# A helical minibinder against a glycerol-3-phosphate responsive antiterminator

The target was a glycerol-3-phosphate responsive antiterminator from Pirellulales, possibly a single domain of the full protein.

Target sequence: MPRTTIDKCLRKPVIPVVWDPSKNIDALSQASMIIMQGGTLADLPRTLDRFAEQKLSPVAIFAHIDLISGLENSEAALEYLAEFNRFAGIVTVHHYLAKPARRLGLLSIVRLFLSDSRAVDRGIAVATKSQADAIEILPAVAAVKVASDLNRCGLPRIGGGLCRTEADVQEAIESGCRSVTSTRPELWALNA

The site spanned strands, loops and helices. Its strands presented the hydrophobic F113, L114 and L138 alongside the polar Q37, H64 and R111. Loops supplied D66, L67, V93, H94, P139, L162, R164 and R184, and helices added Y96, R118, R122 and V141, among others. The binder was a helical protein of 64 residues.

Starting binder: QSKYDYFEALMTIAVENGDPAKLEELIEKIEEYLDDDGGGDDSYDIEQLLFAAKFILELMKSMQ

Predicted complex (target, then binder):
Amino acid sequence: MPRTTIDKCLRKPVIPVVWDPSKNIDALSQASMIIMQGGTLADLPRTLDRFAEQKLSPVAIFAHIDLISGLENSEAALEYLAEFNRFAGIVTVHHYLAKPARRLGLLSIVRLFLSDSRAVDRGIAVATKSQADAIEILPAVAAVKVASDLNRCGLPRIGGGLCRTEADVQEAIESGCRSVTSTRPELWALNA
Amino acid sequence: QSKYDYFEALMTIAVENGDPAKLEELIEKIEEYLDDDGGGDDSYDIEQLLFAAKFILELMKSMQ
């Protein structure tokens, strides 16, 4: 049973991508969800304790399972993440993890690197078959360019990568992305 | 631990940071891997990643 819905997680224009929340509590508290990535398995429990900050309680946390050093892309790793009882879901390029994640009550976002229209068709088919809850498209400008093709996909769209300004974020949103991921704290302020 | 996972991680970081130098380094690493007879069963997927990396690098350069 998922702890929340993907729609509740995608209510704000920017999804912060961060490991340690400690220096950005106020900005992160404005988000509907955060993606944790870039740290290690050994540091995960200690860092997750820092997300116990009361202001961050309503913020959904997704683990980018591919980008936490020491985690393997397996159902066992998903079981480990579920045991923390804090993660709303996962992010991964490995579509085959979406069904196991769902069985464990985790939402899933499948990340796609898109370069042309043929990659769009393949990405849509993969995401649909995997039963992912959303897709993230890198780079965000690819999602803008192929927006009409992406409208055939029934999944919420997230843009990511190469967004440097508020205008870049707005363009992705106007094209049909629900949110844009970003490692740039100056863009996290757009959630205010 | 697959080689695909390693390259995908480097690509995601380079793209998120907007760092063309890191993407160029990744492309070289992938090309060396494919040339060194190390492609194995994941070579098709790694070739797709290489194609995407080259496309994104071209985009980054056009944005400068």

All structures and outcomes here were computed, and none has been tested experimentally. Each round made changes to the parent sequence, meaning the best design up to that point, and was judged against it. Changes always refer to the binder.

## Helices 1 and 3 and the loop after helix 1

Round 1 made A9→L + Q48→Y, in helices 1 and 3 respectively. The starting binder had no reliable placement on the target, so neither old residue had assignable contacts. Predicted binding was essentially unchanged. The bulkier side chains left the placement uncertain and were not kept.

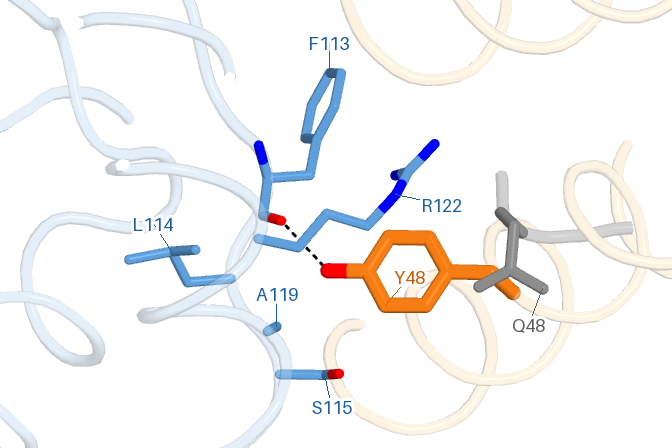
Q48→Y near target F113, L114, A119 and R122, with the old side chain in gray, the new one in orange and target residues in blue. Each close-up shows one of several predicted models, with close polar atoms joined by dashes; some don't hold up in repeat predictions, and the text doesn't count them.

Round 2 tried D5→K + I56→T, reversing a charge in helix 1 and making a helix 3 position more polar. Again the old residues had no defined partners. The pair was computed to be neutral. The binder still did not settle anywhere, and the starting sequence remained the parent.

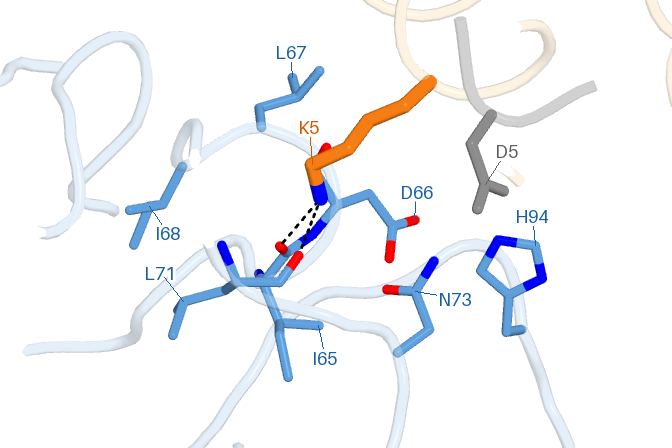
D5→K with target D66, L67, N73 and H94.

Round 3 introduced G18→E + Y44→I, in the loop after helix 1 and in helix 3, neither with known contacts. This was predicted to improve binding, and the variant became the parent sequence. A defined complex emerged, with binder E18 lying against target L162 and forming salt bridges to R164 and R184, while binder I44 made no lasting contact. A carboxylate between arginines was a plausible anchor, although removing the tyrosine may also have helped.

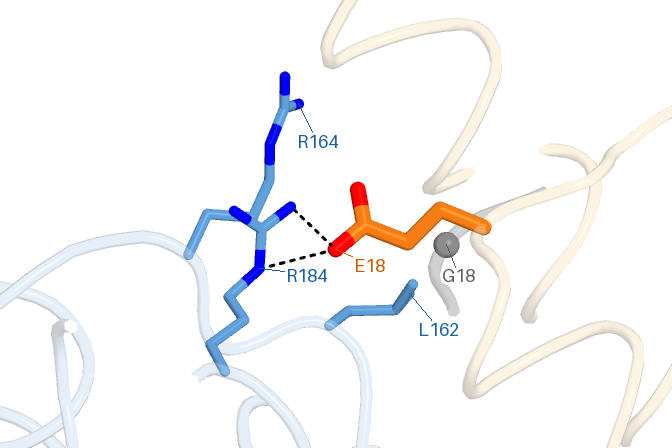
G18→E with target L162, R164 and R184.

## Helix 1 along the target's strands and loops

In round 4, T12→W + D45→F replaced a threonine resting on target L67 and an aspartate paired with target R122. The result was a predicted loss, and the parent stood. The tryptophan spread over target Q37, L67, R111 and L138, but binder E16 lost its hydrogen bond to Q37, and the phenylalanine found no stable partner. Extra hydrophobic surface apparently did not repay the polar interactions given up.

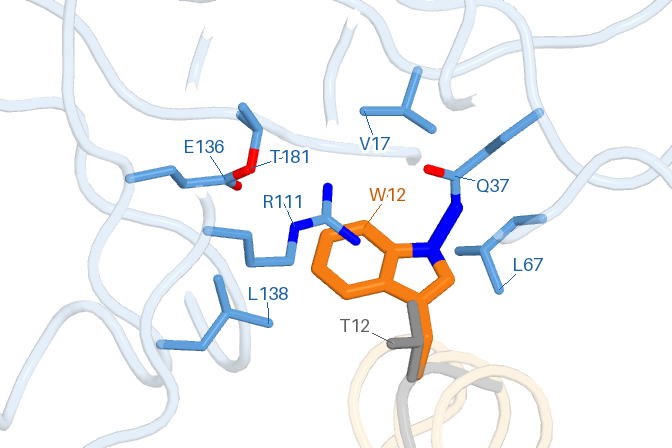
T12→W with target Q37, L67, R111 and L138.

Round 5 combined Q1→N + E8→Y. The terminal glutamine only grazed target N73, while the glutamate lay on target V93 and F113, close to the like charge of D66. Computed binding stayed about level, so neither change was adopted. The asparagine made no consistent contact. The tyrosine hydrogen-bonded to target H64 and R111 and packed widely around them, and the contacts did not explain why this brought no benefit.

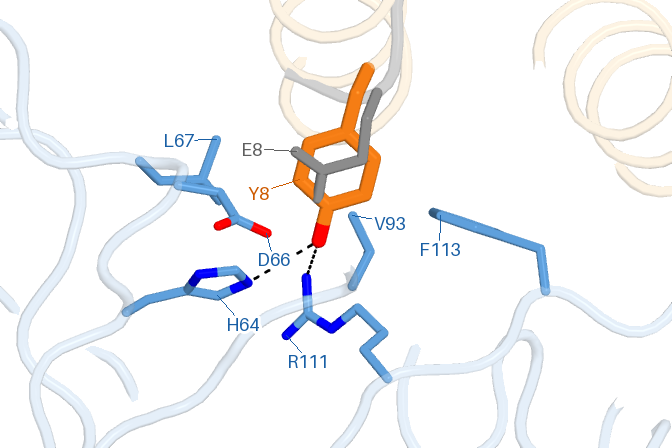
E8→Y with target H64, D66, V93, R111 and F113.

Round 6 made D5→E + E8→K. The aspartate had packed against and hydrogen-bonded to target H94, and the glutamate still sat near target D66. A large predicted gain made this the new parent sequence. Binder E5 kept the H94 bond and reached target Y96, while binder K8 lay along target V93 and hydrogen-bonded to its backbone. Elsewhere, binder Q48 gained a bond to the backbone of target R118, and binder E18 lost its salt bridges. Replacing a repelled acid with a long hydrogen-bond donor probably helped, though the two changes were not separated.

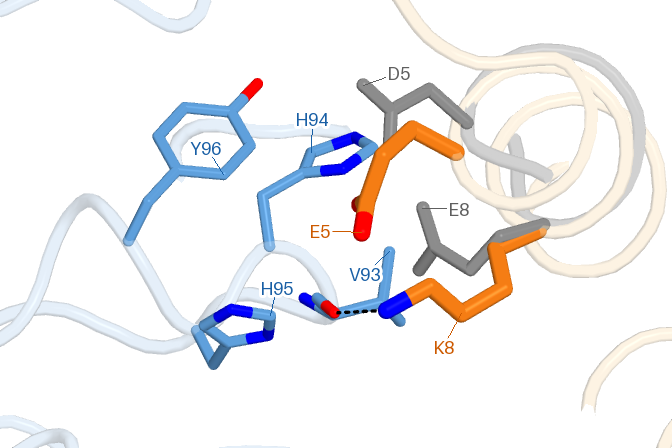
E8→K + D5→E with target V93, H94 and Y96, the old binder laid onto the new pose.

## The surface around target F113 and P139

Round 7 changed helix 3 with Q48→D + A52→V. The glutamine had bonded to the backbone of target R118 and touched A119, and the alanine had sat on target F113 and L114. The pair was computed to be strongly unfavorable and was discarded. No dependable complex remained. Aspartate is shorter than glutamine and lacks its donor group, and valine needs more room than alanine, so either could have been responsible.

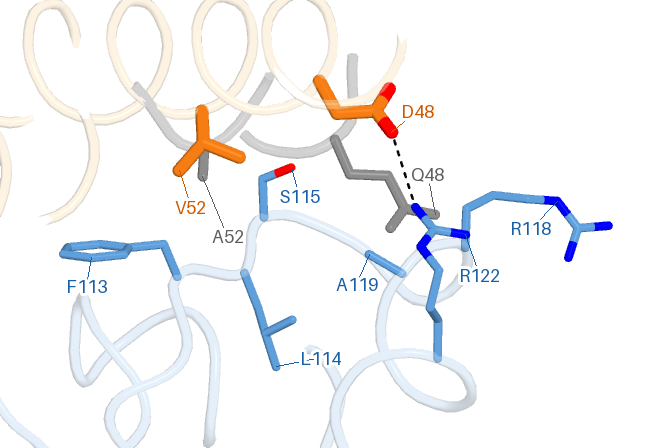
A52→V + Q48→D with target F113, L114, R118 and A119.

Round 8 paired V15→I + A52→V, enlarging residues that touched target L138 and target F113 and L114, respectively. This was predicted to impair binding severely, leaving the parent in place. The binder's position became uncertain. Adding bulk to both helices at once may have crowded this version of the interface.

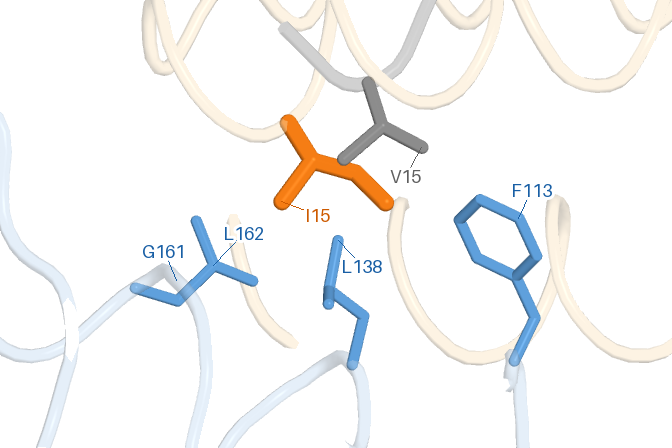
V15→I with target F113, L138, G161 and L162.

Round 9 made T12→I + E16→D + F55→Y. The threonine had touched target L67, as had the glutamate, which also bonded to Q37 and R111. The phenylalanine had covered target S115, P139, V141 and A142. The set was computed to be unfavorable and was dropped. The isoleucine added packing on target V93 and F113, and the aspartate kept both polar links, but the tyrosine no longer reached V141 or A142. Its hydroxyl may have suited that nonpolar patch poorly. Binder Q48 also lost its backbone bond, and the return of the binder's E18 salt bridges did not compensate.

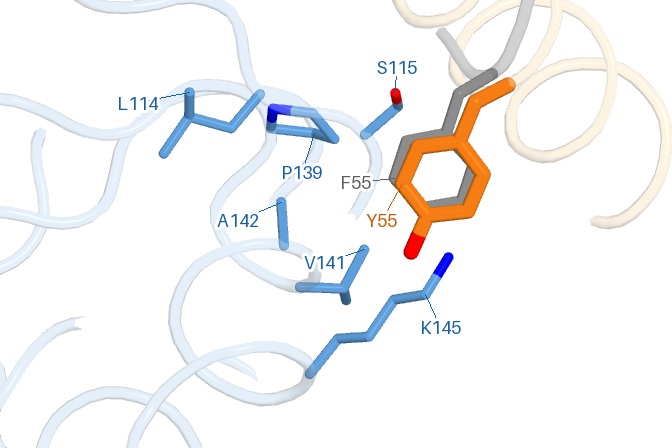
F55→Y with target S115, P139, V141 and A142.

Round 10 tested K8→A + I44→L, where the lysine had bonded to the backbone of target V93 and the isoleucine had leaned on target R122. The predicted loss was large, and both were rejected. The alanine touched target V93 and F113 but could offer no side-chain hydrogen bond, and the leucine made no steady contact. Losing the lysine's bond was a likely contributor, though binder Q48 lost its backbone bond too.

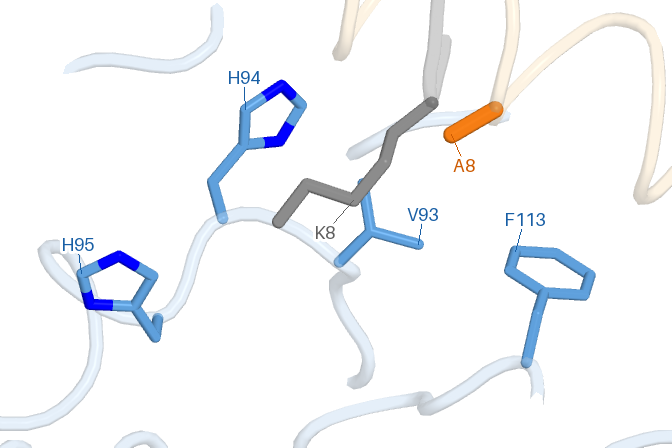
K8→A with target V93, H94 and F113.

Round 11 brought E5→Q + K8→F + Q48→E + F55→H. The first two old residues had engaged target H94, Y96 and V93, the glutamine R118 and A119, and the phenylalanine the P139 patch. Binding was predicted to be badly impaired, so the parent was retained. The complex lost its definition. Donors to the target backbone had been removed and a hydrophobic ring made polar, so no single cause could be identified.

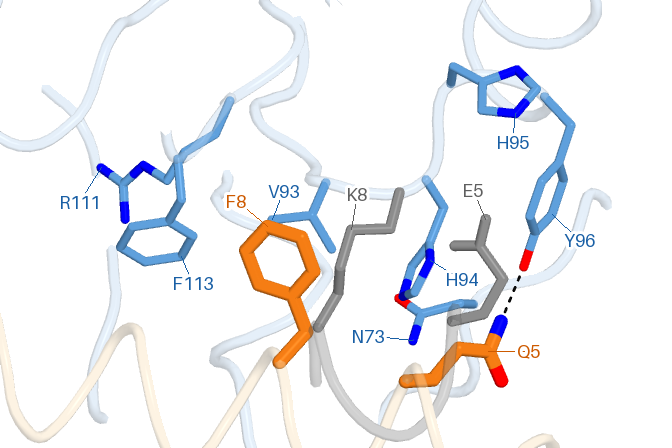
K8→F + E5→Q with target V93, H94, Y96 and F113.

Round 12 combined E16→D + F51→N + A52→V. The glutamate had engaged target Q37, L67 and R111, the phenylalanine had only brushed S115, and the alanine had rested on F113 and L114. These changes were computed to be favorable and gave the next parent sequence. The aspartate preserved the glutamate's contacts, the asparagine stayed peripheral, and the valine extended its packing to target S115. Binder Q48 switched its hydrogen bond from the backbone of target R118 to that of F113. Since the same valine had featured in rounds 7 and 8, its effect seemed to depend on context. Removing the neighboring ring at binder position 51 may have let helix 3 reseat.

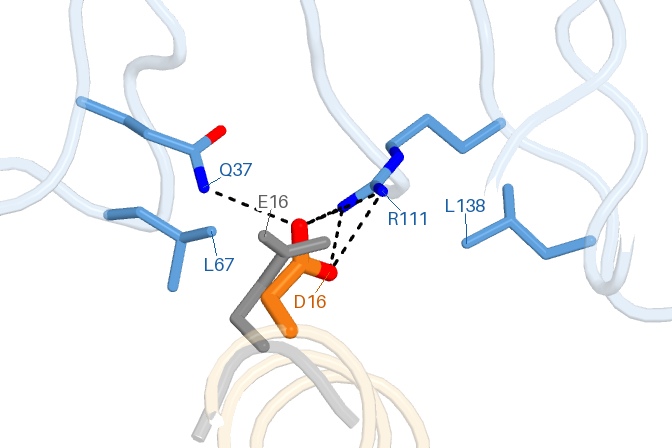
E16→D with target Q37, L67, R111 and L138.

## Helix 3 and its partners in helix 1

In round 13, L49→F + M63→P replaced a leucine on target F113 and a methionine on target L162 and R164. The outcome was a predicted loss, and neither was carried forward. The phenylalanine still met target F113, but the proline had no stable contact, and binder Q48 lost both its backbone bond and its packing on target A119. Proline may have frayed the end of the helix, while the larger ring may have displaced the adjacent glutamine.

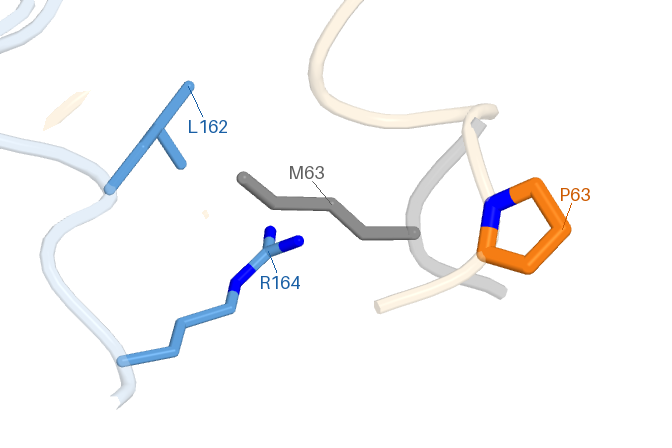
M63→P with target L162 and R164.

Round 14 tried K8→D + F55→H, altering the donor to the backbone of target V93 and the ring on target S115, P139 and V141. The calculation found this highly unfavorable, and the parent stood. No reliable binding mode survived. An acid had returned to the neighborhood of target D66, and a polar ring faced a largely nonpolar patch, both plausible penalties.

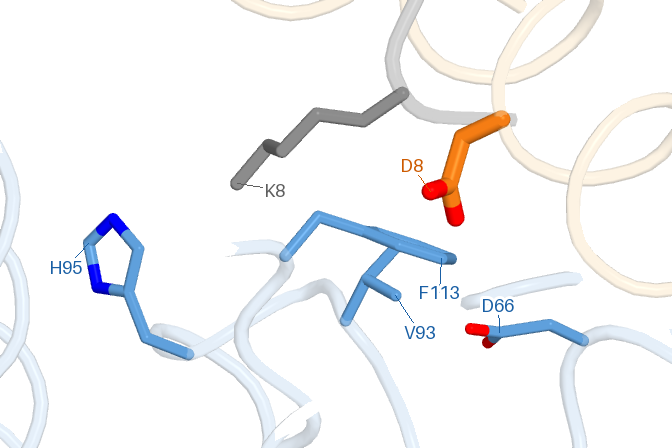
K8→D with target D66, V93 and F113.

Round 15 made T12→N + F55→L, at the threonine touching target L67 and the same phenylalanine. This was predicted to impair binding greatly and was set aside. The asparagine hydrogen-bonded to target D66 and R111 but left L67, and the leucine held only P139. Binder V15 and M60 also lost their packing on target F113 and L162. The new polar bonds apparently could not replace the lost hydrophobic cover.

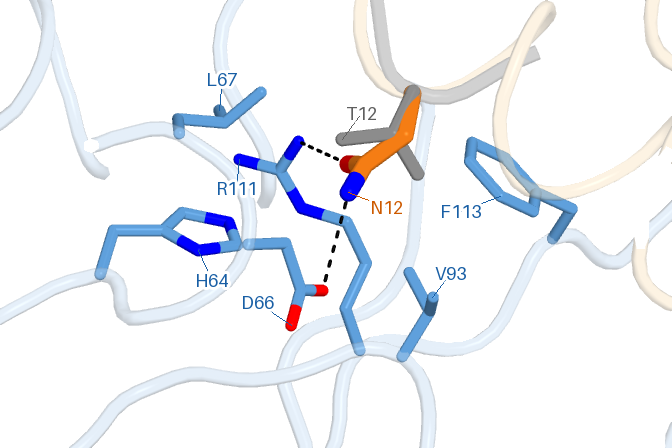
T12→N with target D66, L67, V93 and R111.

Round 16 combined V15→I + D16→E + L49→S + F55→L. The valine and leucine had both touched target F113, the aspartate Q37, L67 and R111, and the phenylalanine the P139 patch. A heavy predicted loss left the parent unchanged. The binder could no longer be placed with confidence. Glutamate at its position 16 had been tolerated earlier, so suspicion fell more on the shrinking of helix 3's hydrophobic face.

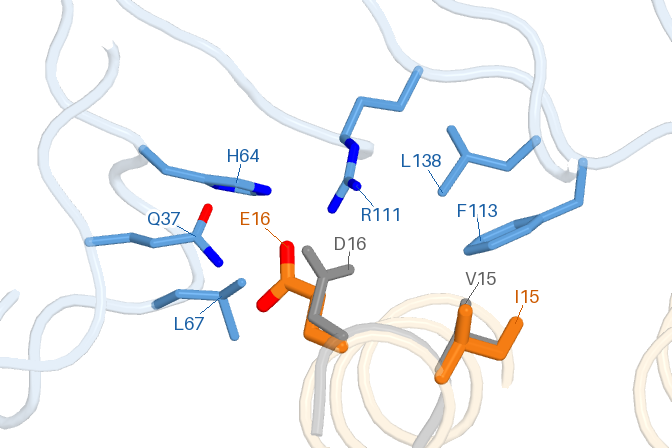
D16→E + V15→I with target Q37, R111, F113 and L138, the variant laid onto the earlier design's pose.

## Helix 1 from target H94 to L138

Round 17 made Y6→E + A9→V + V15→I + I56→V. The tyrosine had no persistent contact, the alanine skimmed target H94, the valine touched F113, and the isoleucine lay on P139. The set was predicted to improve binding and became the parent sequence. Binder I15 now spanned target F113, L138 and G161, V56 kept the contact with target P139, and E6 and V9 contributed little directly. Binder K8 also packed on target V93 and F113. Unlike rounds 8 and 16, this round paired the isoleucine with a smaller residue at binder position 56, which may have made room for it.

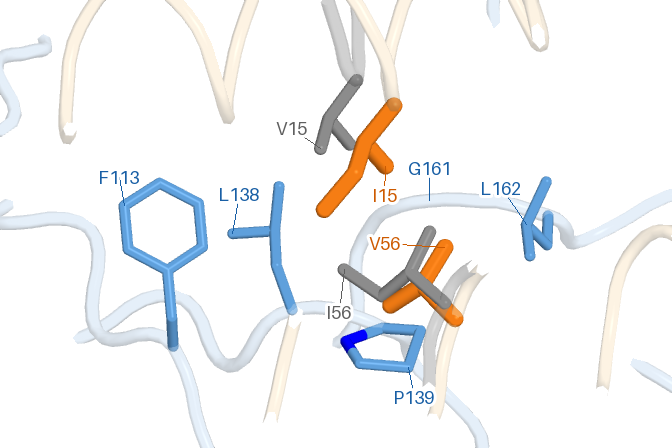
V15→I + I56→V with target F113, L138, P139 and G161.

Round 18 swapped acid lengths with E5→D + D16→E. The glutamate had engaged target H94 and Y96, and the aspartate Q37 and R111. Predicted binding hardly moved, and the parent was kept. Both new acids held the same partners, with binder D5 adding a hydrogen bond to target Y96, while binder T12 lost its contacts with target V93, R111 and F113. Either length seemed workable at these positions, unless opposing effects cancelled.

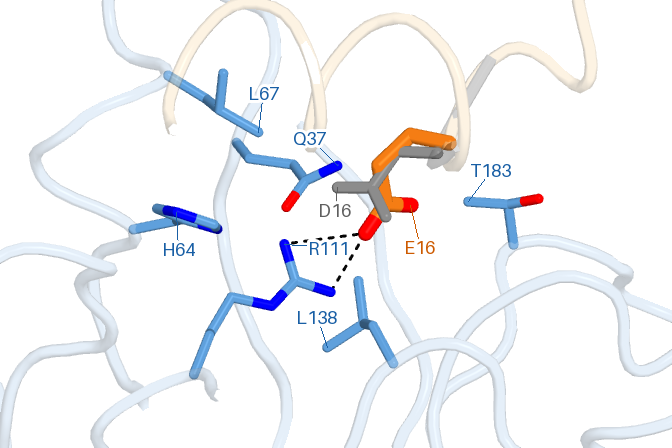
D16→E with target Q37, L67 and R111.

## The interface as a whole

The best design came from round 17 and carried the changes of rounds 3, 6, 12 and 17. It had a confidently modelled interface and a large predicted gain over the start.

Final binder: QSKYEEFKVLMTIAIDNEDPAKLEELIEKIEEYLDDDGGGDDSIDIEQLLNVAKFVLELMKSMQ

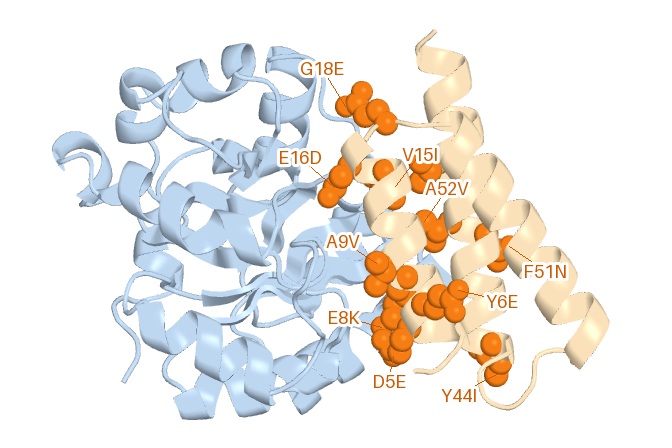
The final complex, with the target in pale blue, the binder in pale orange and side chains that differ from the start as orange spheres.

The predictions favored two helices sharing a hydrophobic center. Binder M11, T12, I15, L49 and V52 gathered on target F113, with T12 and I13 covering target L67. Binder F55, V56 and L59 covered target P139, and L59, M60 and M63 met target L162. Phenylalanine was preferred at binder position 55, since every variant with tyrosine, histidine or leucine there was a predicted loss, although always alongside other changes.

Around this center, the models favored hydrogen-bond donors for the target's backbone, with binder K8 at V93 and binder Q48 at F113. They also favored acids facing polar and basic residues: binder position 5 at target H94, position 16 at Q37 and R111, position 18 at R164 and R184, and position 45 at R122.

The predictions argued against an acid at binder position 8 or 48, proline at the end of helix 3, and trading salt bridges for bulky rings. Larger aliphatic residues at binder positions 15 and 52 were favored only in combinations that also trimmed another side chain, and extra contacts alone did not ensure a predicted gain.